The starting design is a 93-residue minibinder that rests its first and fourth helices against DNA polymerase III subunit chi from Alphaproteobacteria. All structures and binding outcomes described here are computed predictions, and none comes from an experiment.

Target sequence: MTDVRFYHLTRTRLEDALPVMLGRTLERGGRAVVRLATPARLKALDEWLWTFDDAAFIPHGSEGGQHAADQPVWLTLGEDNPAGAGFLFVGEGAELAGFEAFEVCAVLFDGRVEEAVARARSQWAAVKAAAEAKEPASEAPHALSYWQQNDRGGWVQAQ

Starting design: MDMKEVMRRAKRVVKPLIRGKEVDPEALEELFEDMKELSKENEEARELFEEFEKLYEEWLPVADGNVSEELRKILYEIAKFLMNKTMKIKKAQ

Folding the sequences together gives this model.
């Protein structure tokens, strides 16, 4: 069973939300994979996780670096998970393929962009269908939840 | 101590290591002194520093941009410790 969460960004950008989410993951002793759709987005986020705060950083690696299996956060365009991370973060446009191998799958999308919302709805429907196909034979289908930013930048589960 | 400066020095050490680049020996020495000071006031820092000190002393005779696998791994643990400390400070505000 995977806990799949969709995060609808309305007030901030992925760059604002992701360092906080990753920090919480690492604080719990977890490891994470972050999937991105393009080399440009990966390169930008790679640098951003070192520079988002002059007194903070998120230790992370990506293809082209060293010691992939030791990295607490792994940025990728593919489905690799060299450190065996339990948390998957899916950025705008990236694929959910293989999400079933993770404990948690967080899909972040820009709610201000029509194409992003449409893609997220399609991904939601696919996860829901996969969960329902398992339900007749299983008591533990994938969990599925949807979260929106409130006025203070926090997250509220929308039903 | 100034945790902003500690974090900047930690970045100078850890970022090259993750990217497969040589470490600046001066940055590593500065981080060593930072952790030594933190170890006086923080139990988790003290535990990390005990292992860091042993590995740092093994590196000192060469003192180049290359570090052992064991030293690299303890530097990653130190990075995680410092990141967690920073996150706790922000959470308290």
């Amino acid at each position: 069973m995977t806990d799949v969460r969709f995060y609808h960004l309305t007030r901030t950008r992925l760059e604002d939300a992701l360092p906080v989410m990753l920090g919480r993951t690492l604080e719990r002793g977890g490891r994470a994979v972050v999937r991105l759709a393009t080399p440009a987005r990966l390169k930008a986020l790679d640098e951003w996780l070192w520079t988002f705060d002059d007194a903070a950083f998120i230790p992370h690696g990506s293809e082209g670096g060293q010691h992939a299996a030791d990295q607490p956060v792994w940025l990728t365009l593919g489905e690799d998970n060299p450190a065996g991370a339990g948390f998957l973060f899916v950025g705008e446009g990236a694929e959910l393929a293989g999400f079933e191998a993770f404990e948690v799958c967080a899909v972040l999308f820009d709610g201000r962009v029509e194409e992003a919302v449409a893609r997220a709805r399609s991904q939601w429907a696919a996860v829901k269908a996969a969960a329902e196909a398992k339900e007749p034979a299983s008591e533990a289908p994938h969990a599925l939840s949807y979260w929106q930013q409130n006025d203070r930048g926090g997250w509220v589960q929308a039903q | 101590m100034d945790m902003k400066e500690v974090m900047r020095r930690a970045k100078r050490v850890v970022k090259p290591l993750i990217r497969g680049k040589e470490v600046d020996p001066e940055a590593l020495e500065e981080l060593f002194e930072d952790m030594k000071e933190l170890s006086k006031e923080n139990e988790e820092a003290r535990e990390l520093f005990e292992e860091f000190e042993k590995l740092y002393e093994e590196w000192l005779p060469v003192a180049d941009g290359n570090v052992s696998e064991e030293l690299r791994k303890i530097l990653y643990e130190i990075a995680k410790f410092l990141m967690n400390k920073t996150m706790k400070i922000k959470k308290a505000q």

Binder helix 1 lies along target Trp50 and the loop from Asp53 to Phe57, offering nonpolar side chains to the two aromatic rings and positive ones to target Asp46, Glu47 and Asp54. Helix 4 reaches from target His67 and Asp70 across to Leu26, Glu27 and Asp53. Each mutant is made from, and compared with, the best design so far, called the baseline.

Problem: How does K11V, in helix 1, compare with the starting design?

Solution: It is disfavored by the calculation. Binder Lys11 hydrogen-bonds to the backbone of target Trp50, Asp53, Asp54 and Ala56 and lies against Ala56 and Phe57. Valine has neither the reach nor the amino group for those bonds, a likely cause, although the mutant cannot be placed reliably on the target.

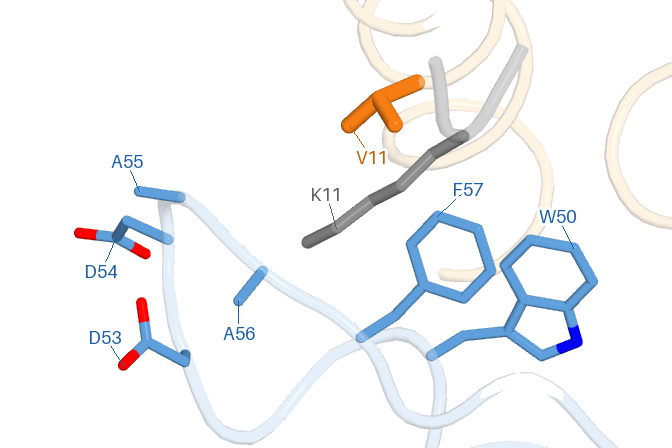
The K11V edit, with the old side chain in gray, the new one in orange, and target Trp50 and Asp53 through Phe57 in blue. In every panel, a dashed line is a polar contact in that particular model; the description keeps to bonds found in a majority of the models.

Problem: What does A79N do in helix 4?

Solution: This edit is computed to be unfavorable. Binder Ala79 sits against target Phe57, where a larger, polar side chain probably fits poorly. The mutant's modelled position is too uncertain to show what asparagine touches.

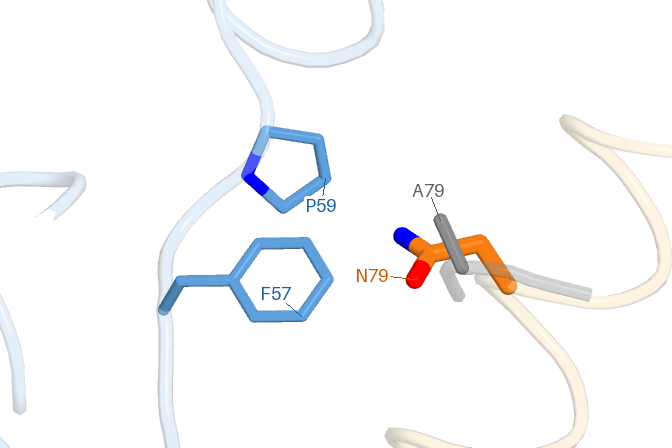
The A79N edit beside target Phe57 and Pro59.

Problem: T86Y puts an aromatic ring on helix 4. How does it fare?

Solution: The calculation favors it, and T86Y enters the baseline. Binder Thr86 only grazes target Ala55 and Ala56, whereas tyrosine packs against both, plausibly covering more of their nonpolar surface. Binder Lys4 gains a salt bridge and Arg8 a backbone hydrogen bond with target Asp54. Meanwhile binder Lys11 loses its bonds to target Asp53 and Asp54, and Met7 leaves target Ala56.

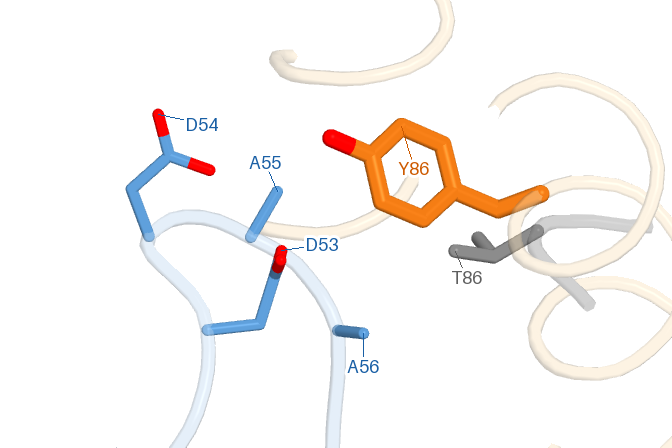
The T86Y edit with target Asp53, Asp54, Ala55 and Ala56.

Problem: What follows when I18V removes one carbon from a helix 1 side chain?

Solution: The mutant is computed to be favorable and becomes the baseline. Binder Ile18 touches target Trp50, Pro59, His60 and Gln71, of which valine keeps Trp50 and Gln71. The salt bridge from binder Lys15 to target Glu47, seen in the starting design, also re-forms. The smaller residue may let the helix settle more comfortably.

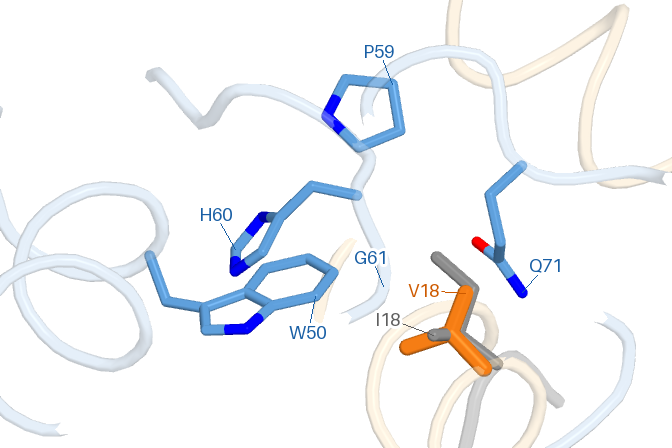
The I18V edit among target Trp50, Pro59, His60 and Gln71.

Problem: What is the effect of pairing K11F in helix 1 with R72K in helix 4?

Solution: The pair is strongly disfavored. In the baseline, binder Lys11 bonds to the backbone of target Trp50, while binder Arg72 hydrogen-bonds to target His67 and pairs with Asp70. A phenylalanine side chain cannot donate a hydrogen bond, and lysine keeps arginine's charge with less reach. No dependable model of the complex emerges, and neither edit can be blamed alone.

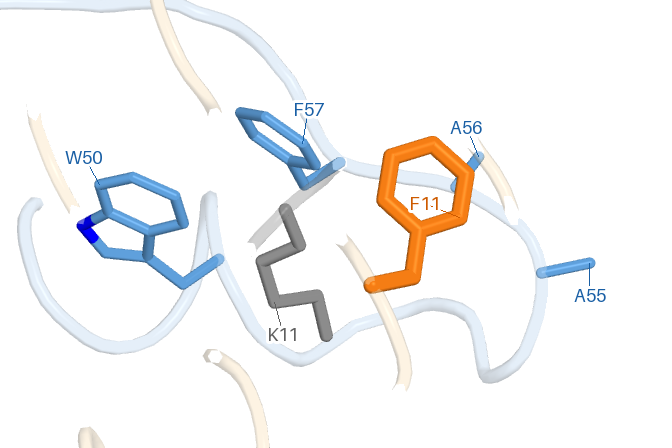
The K11F edit near target Trp50, Ala55, Ala56 and Phe57.

Problem: K4E reverses a charge early in helix 1. What is predicted?

Solution: The reversal is computed to be unfavorable. Glutamate still touches target Ala55, but the salt bridges from binder Lys4 and Arg8 to target Asp54 both disappear. This acidic loop probably repels an added negative charge.

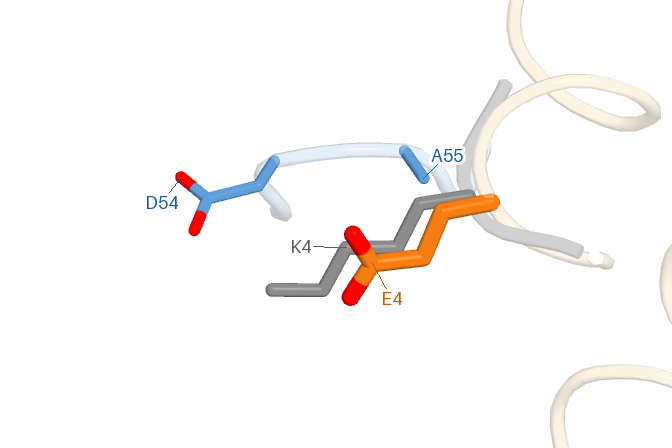
The K4E edit next to target Asp54 and Ala55.

Problem: What if K4E is combined with K15M, also in helix 1?

Solution: The calculation disfavors this mutant too. Both bridges to target Asp54 are lost again, and binder Met15 stays against target Trp50 but cannot replace lysine's bridge to Glu47. Because K4E is already unfavorable alone, the effect of K15M remains unclear.

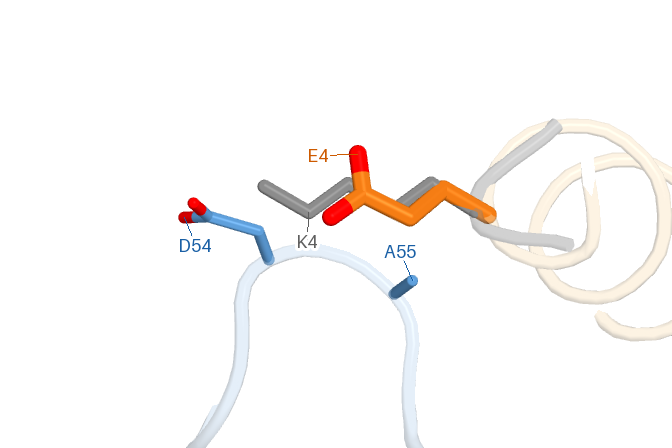
The K4E edit of the double mutant, with target Asp54 and Ala55.

Problem: How does the design respond to Y86V in helix 4?

Solution: The edit is computed to be highly unfavorable. Like the original threonine, valine scarcely reaches target Ala55 and Ala56, and binder Lys4 loses its bridge to target Asp54. Binder Met7 and Lys11 regain some loop contacts without making up the difference. Since both short residues trail tyrosine, reach seems to matter more here than nonpolar character alone.

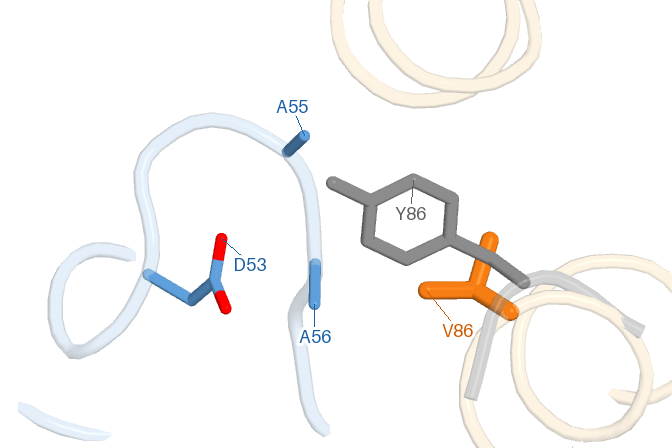
The Y86V edit with target Asp53, Ala55 and Ala56.

Problem: N84R adds a positive charge to helix 4. Which way does the prediction move?

Solution: It is heavily disfavored by the calculation. Binder Asn84 rests on target Glu27, and arginine touches both Leu26 and Glu27 without forming a salt bridge. Neighboring binder Met83 trades target Gly23 and Leu26 for Phe57, suggesting that the long side chain disturbs the packing around it.

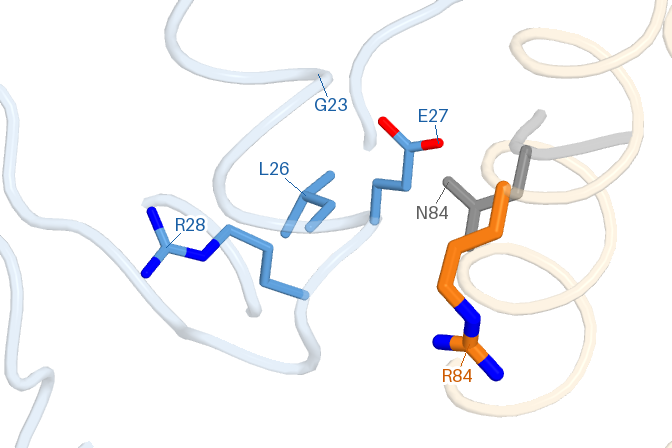
The N84R edit alongside target Gly23, Leu26, Glu27 and Arg28.

Problem: What comes of V18D in helix 1?

Solution: Aspartate is computed to be unfavorable here. It hydrogen-bonds to target Gln71, as binder Tyr76 now does, but gives up valine's packing against target Trp50 and Gln71. It also sits close to target Asp46, so repulsion and lost packing probably outweigh the new bonds.

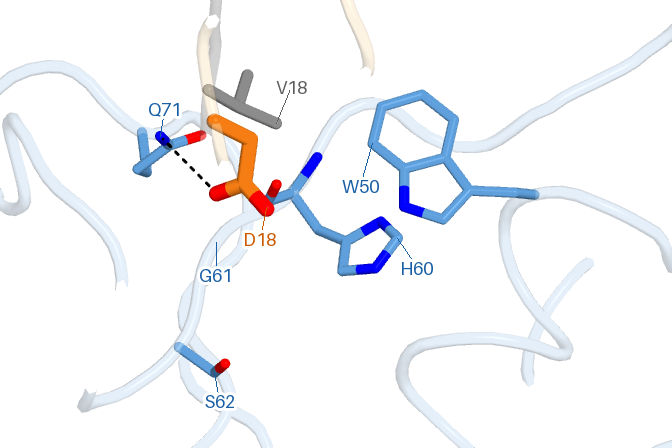
The V18D edit among target Trp50, His60, Gly61 and Gln71.

Problem: How does L17E, one position earlier, compare with the baseline?

Solution: The calculation disfavors it. Leucine and glutamate alike only brush target His67. Binder Val14 gains packing against target Trp50 and Phe57, and binder Tyr76 a bond to target Gln71, so the contacts do not explain this result.

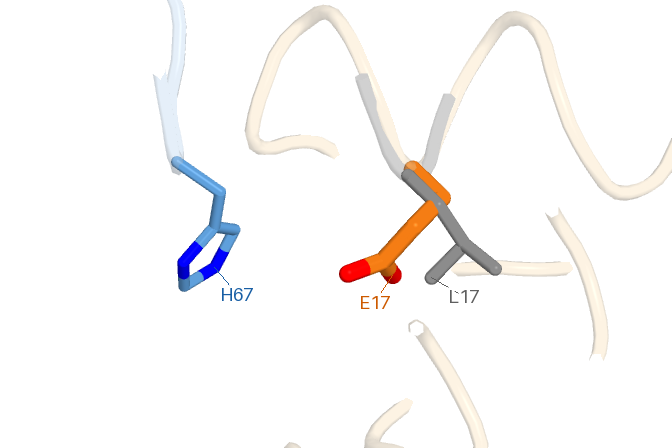
The L17E edit near target His67.

Problem: What happens when helix 4 receives both R72A and K80Y?

Solution: The mutant is strongly favored by the calculation, and both edits join the baseline. Binder Ala72 gives up arginine's hydrogen bond to target His67 and salt bridge to Asp70, though binder Glu69 now bonds to that histidine. Where binder Lys80 touches only target Pro72, tyrosine also packs against Leu26 and Gly29 and hydrogen-bonds to the backbone of Leu26 and Gly30.

Elsewhere, binder Val14 gains contact with target Trp50 and Phe57, while binder Met83 and Asn84 leave target Gly23 and Glu27, respectively. Tyrosine's combination of ring and hydroxyl is a plausible contributor, but neither edit is tested alone.

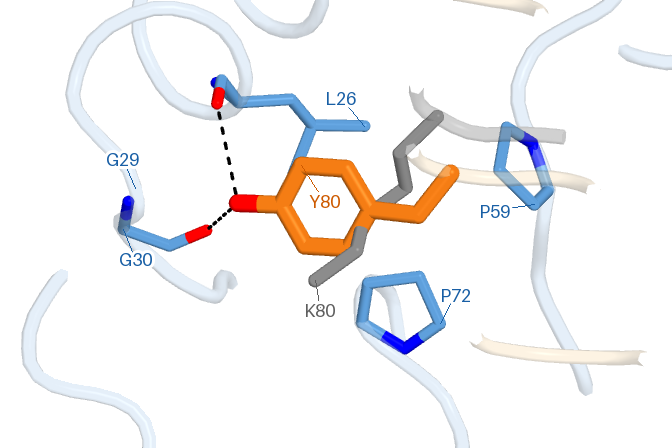
The K80Y edit with target Leu26, Gly29, Gly30 and Pro72.

Problem: V18K places a long, positive side chain on helix 1. How does it do?

Solution: It is computed to be unfavorable. Lysine keeps valine's contacts with target Gln66 and Gln71, adds packing against Trp50 and His60, and hydrogen-bonds to Gln71 and the His60 backbone. However, binder Val14 loses target Phe57. The cost of fitting a bulky, charged group here may exceed what the extra contacts return.

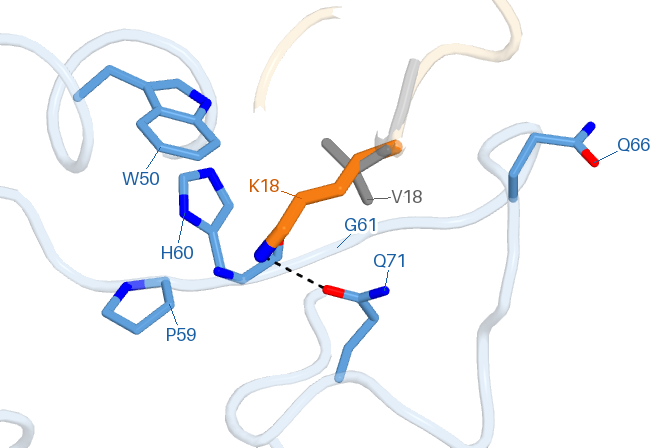
The V18K edit among target Trp50, His60, Gln66 and Gln71.

Problem: What does K4E do on the present baseline?

Solution: Once more the calculation disfavors it. Glutamate keeps contact with target Ala55 but loses the bridge to Asp54. Binder Arg8 loses its bond to the target Asp54 backbone, and binder Lys90 its bridge to target Asp53, although binder Lys11 regains backbone bonds in that loop. Charge repulsion again fits the result.

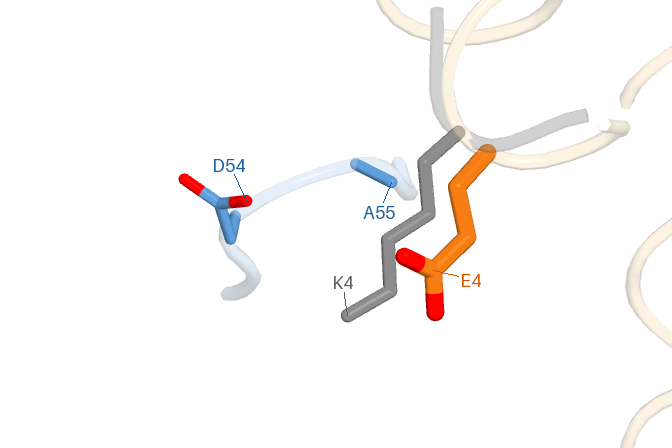
The K4E edit shown with target Asp54 and Ala55.

Problem: A10G removes a methyl group from helix 1. What is the outcome?

Solution: The edit is computed to be roughly neutral, and the baseline keeps alanine. Binder Ala10 lies against target Phe57, which glycine hardly reaches, and binder Val14 also loses that ring. These particular contacts appear to contribute little.

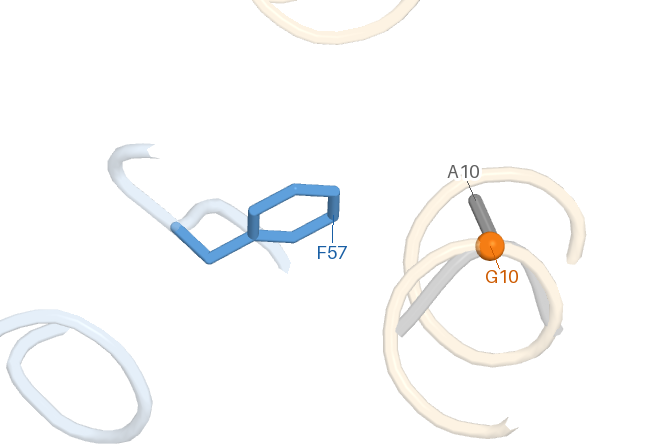
The A10G edit beside target Phe57.

Problem: How do V18H and R19Y fare together in helix 1?

Solution: They are disfavored by a wide margin. In place of valine's contact with target Gln71, histidine packs against Asp46, Trp50, His60 and Gly61, bonding to Asp46 and the His60 backbone. Binder Tyr19 rests on target Trp50 but forfeits arginine's salt bridges to Asp46 and Glu47, and binder Tyr76 loses contacts with target His67 and Asp70. Lost charge pairing and crowding are both possible causes, which this mutant cannot separate.

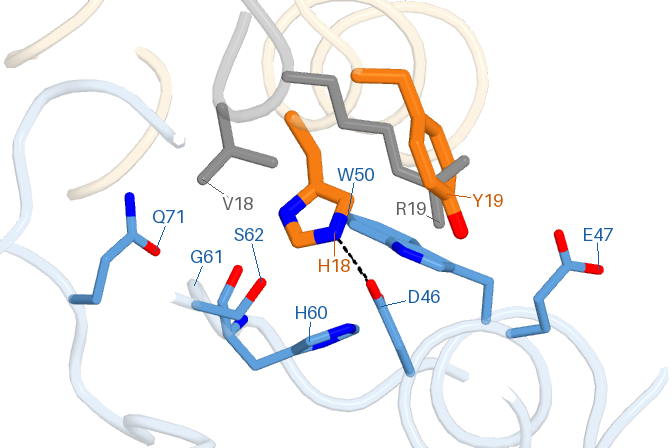
The V18H and R19Y edits with target Asp46, Glu47, Trp50 and His60.

The best design overall carries I18V, R72A, K80Y and T86Y. The calculation favors it strongly over the start and models its interface with confidence.

Final design: MDMKEVMRRAKRVVKPLVRGKEVDPEALEELFEDMKELSKENEEARELFEEFEKLYEEWLPVADGNVSEELAKILYEIAYFLMNKYMKIKKAQ

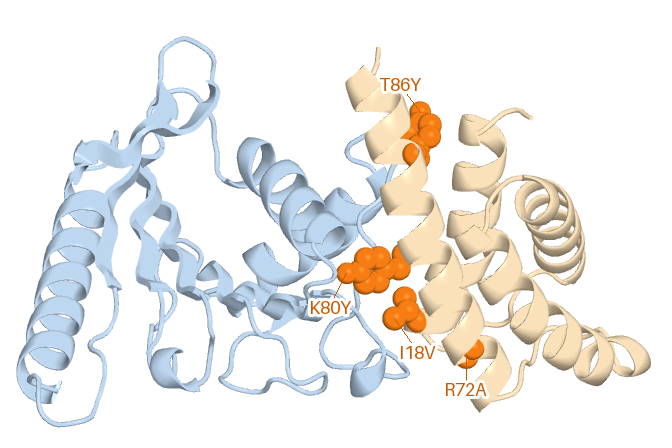
The whole final complex, with the target in pale blue, the binder in pale orange, and side chains that differ from the start as orange spheres.

Against this target, the predictions favor a helix 1 that meets acidic residues with positive ones: binder Lys4 and Arg8 at target Asp54, and binder Lys15 and Arg19 at the target's Asp46 and Glu47 patch. They also favor lysine at binder position 11, able to bond to the target backbone, and a compact, nonpolar valine at 18.

On helix 4, the predictions favor a small alanine at 79 against target Phe57 and a tyrosine at 86 that reaches target Ala55 and Ala56. Tyrosine at binder position 80, meeting target Leu26 and Gly30, is favored in combination with alanine at 72.

The binder changes they count against are a negative charge at 4 or 17, valine at 11, either charge at 18, asparagine at 79, arginine at 84 and a short side chain at 86. As position 18 shows, added contacts alone do not ensure better predicted binding; the side chain's size and charge apparently have to suit the site as well.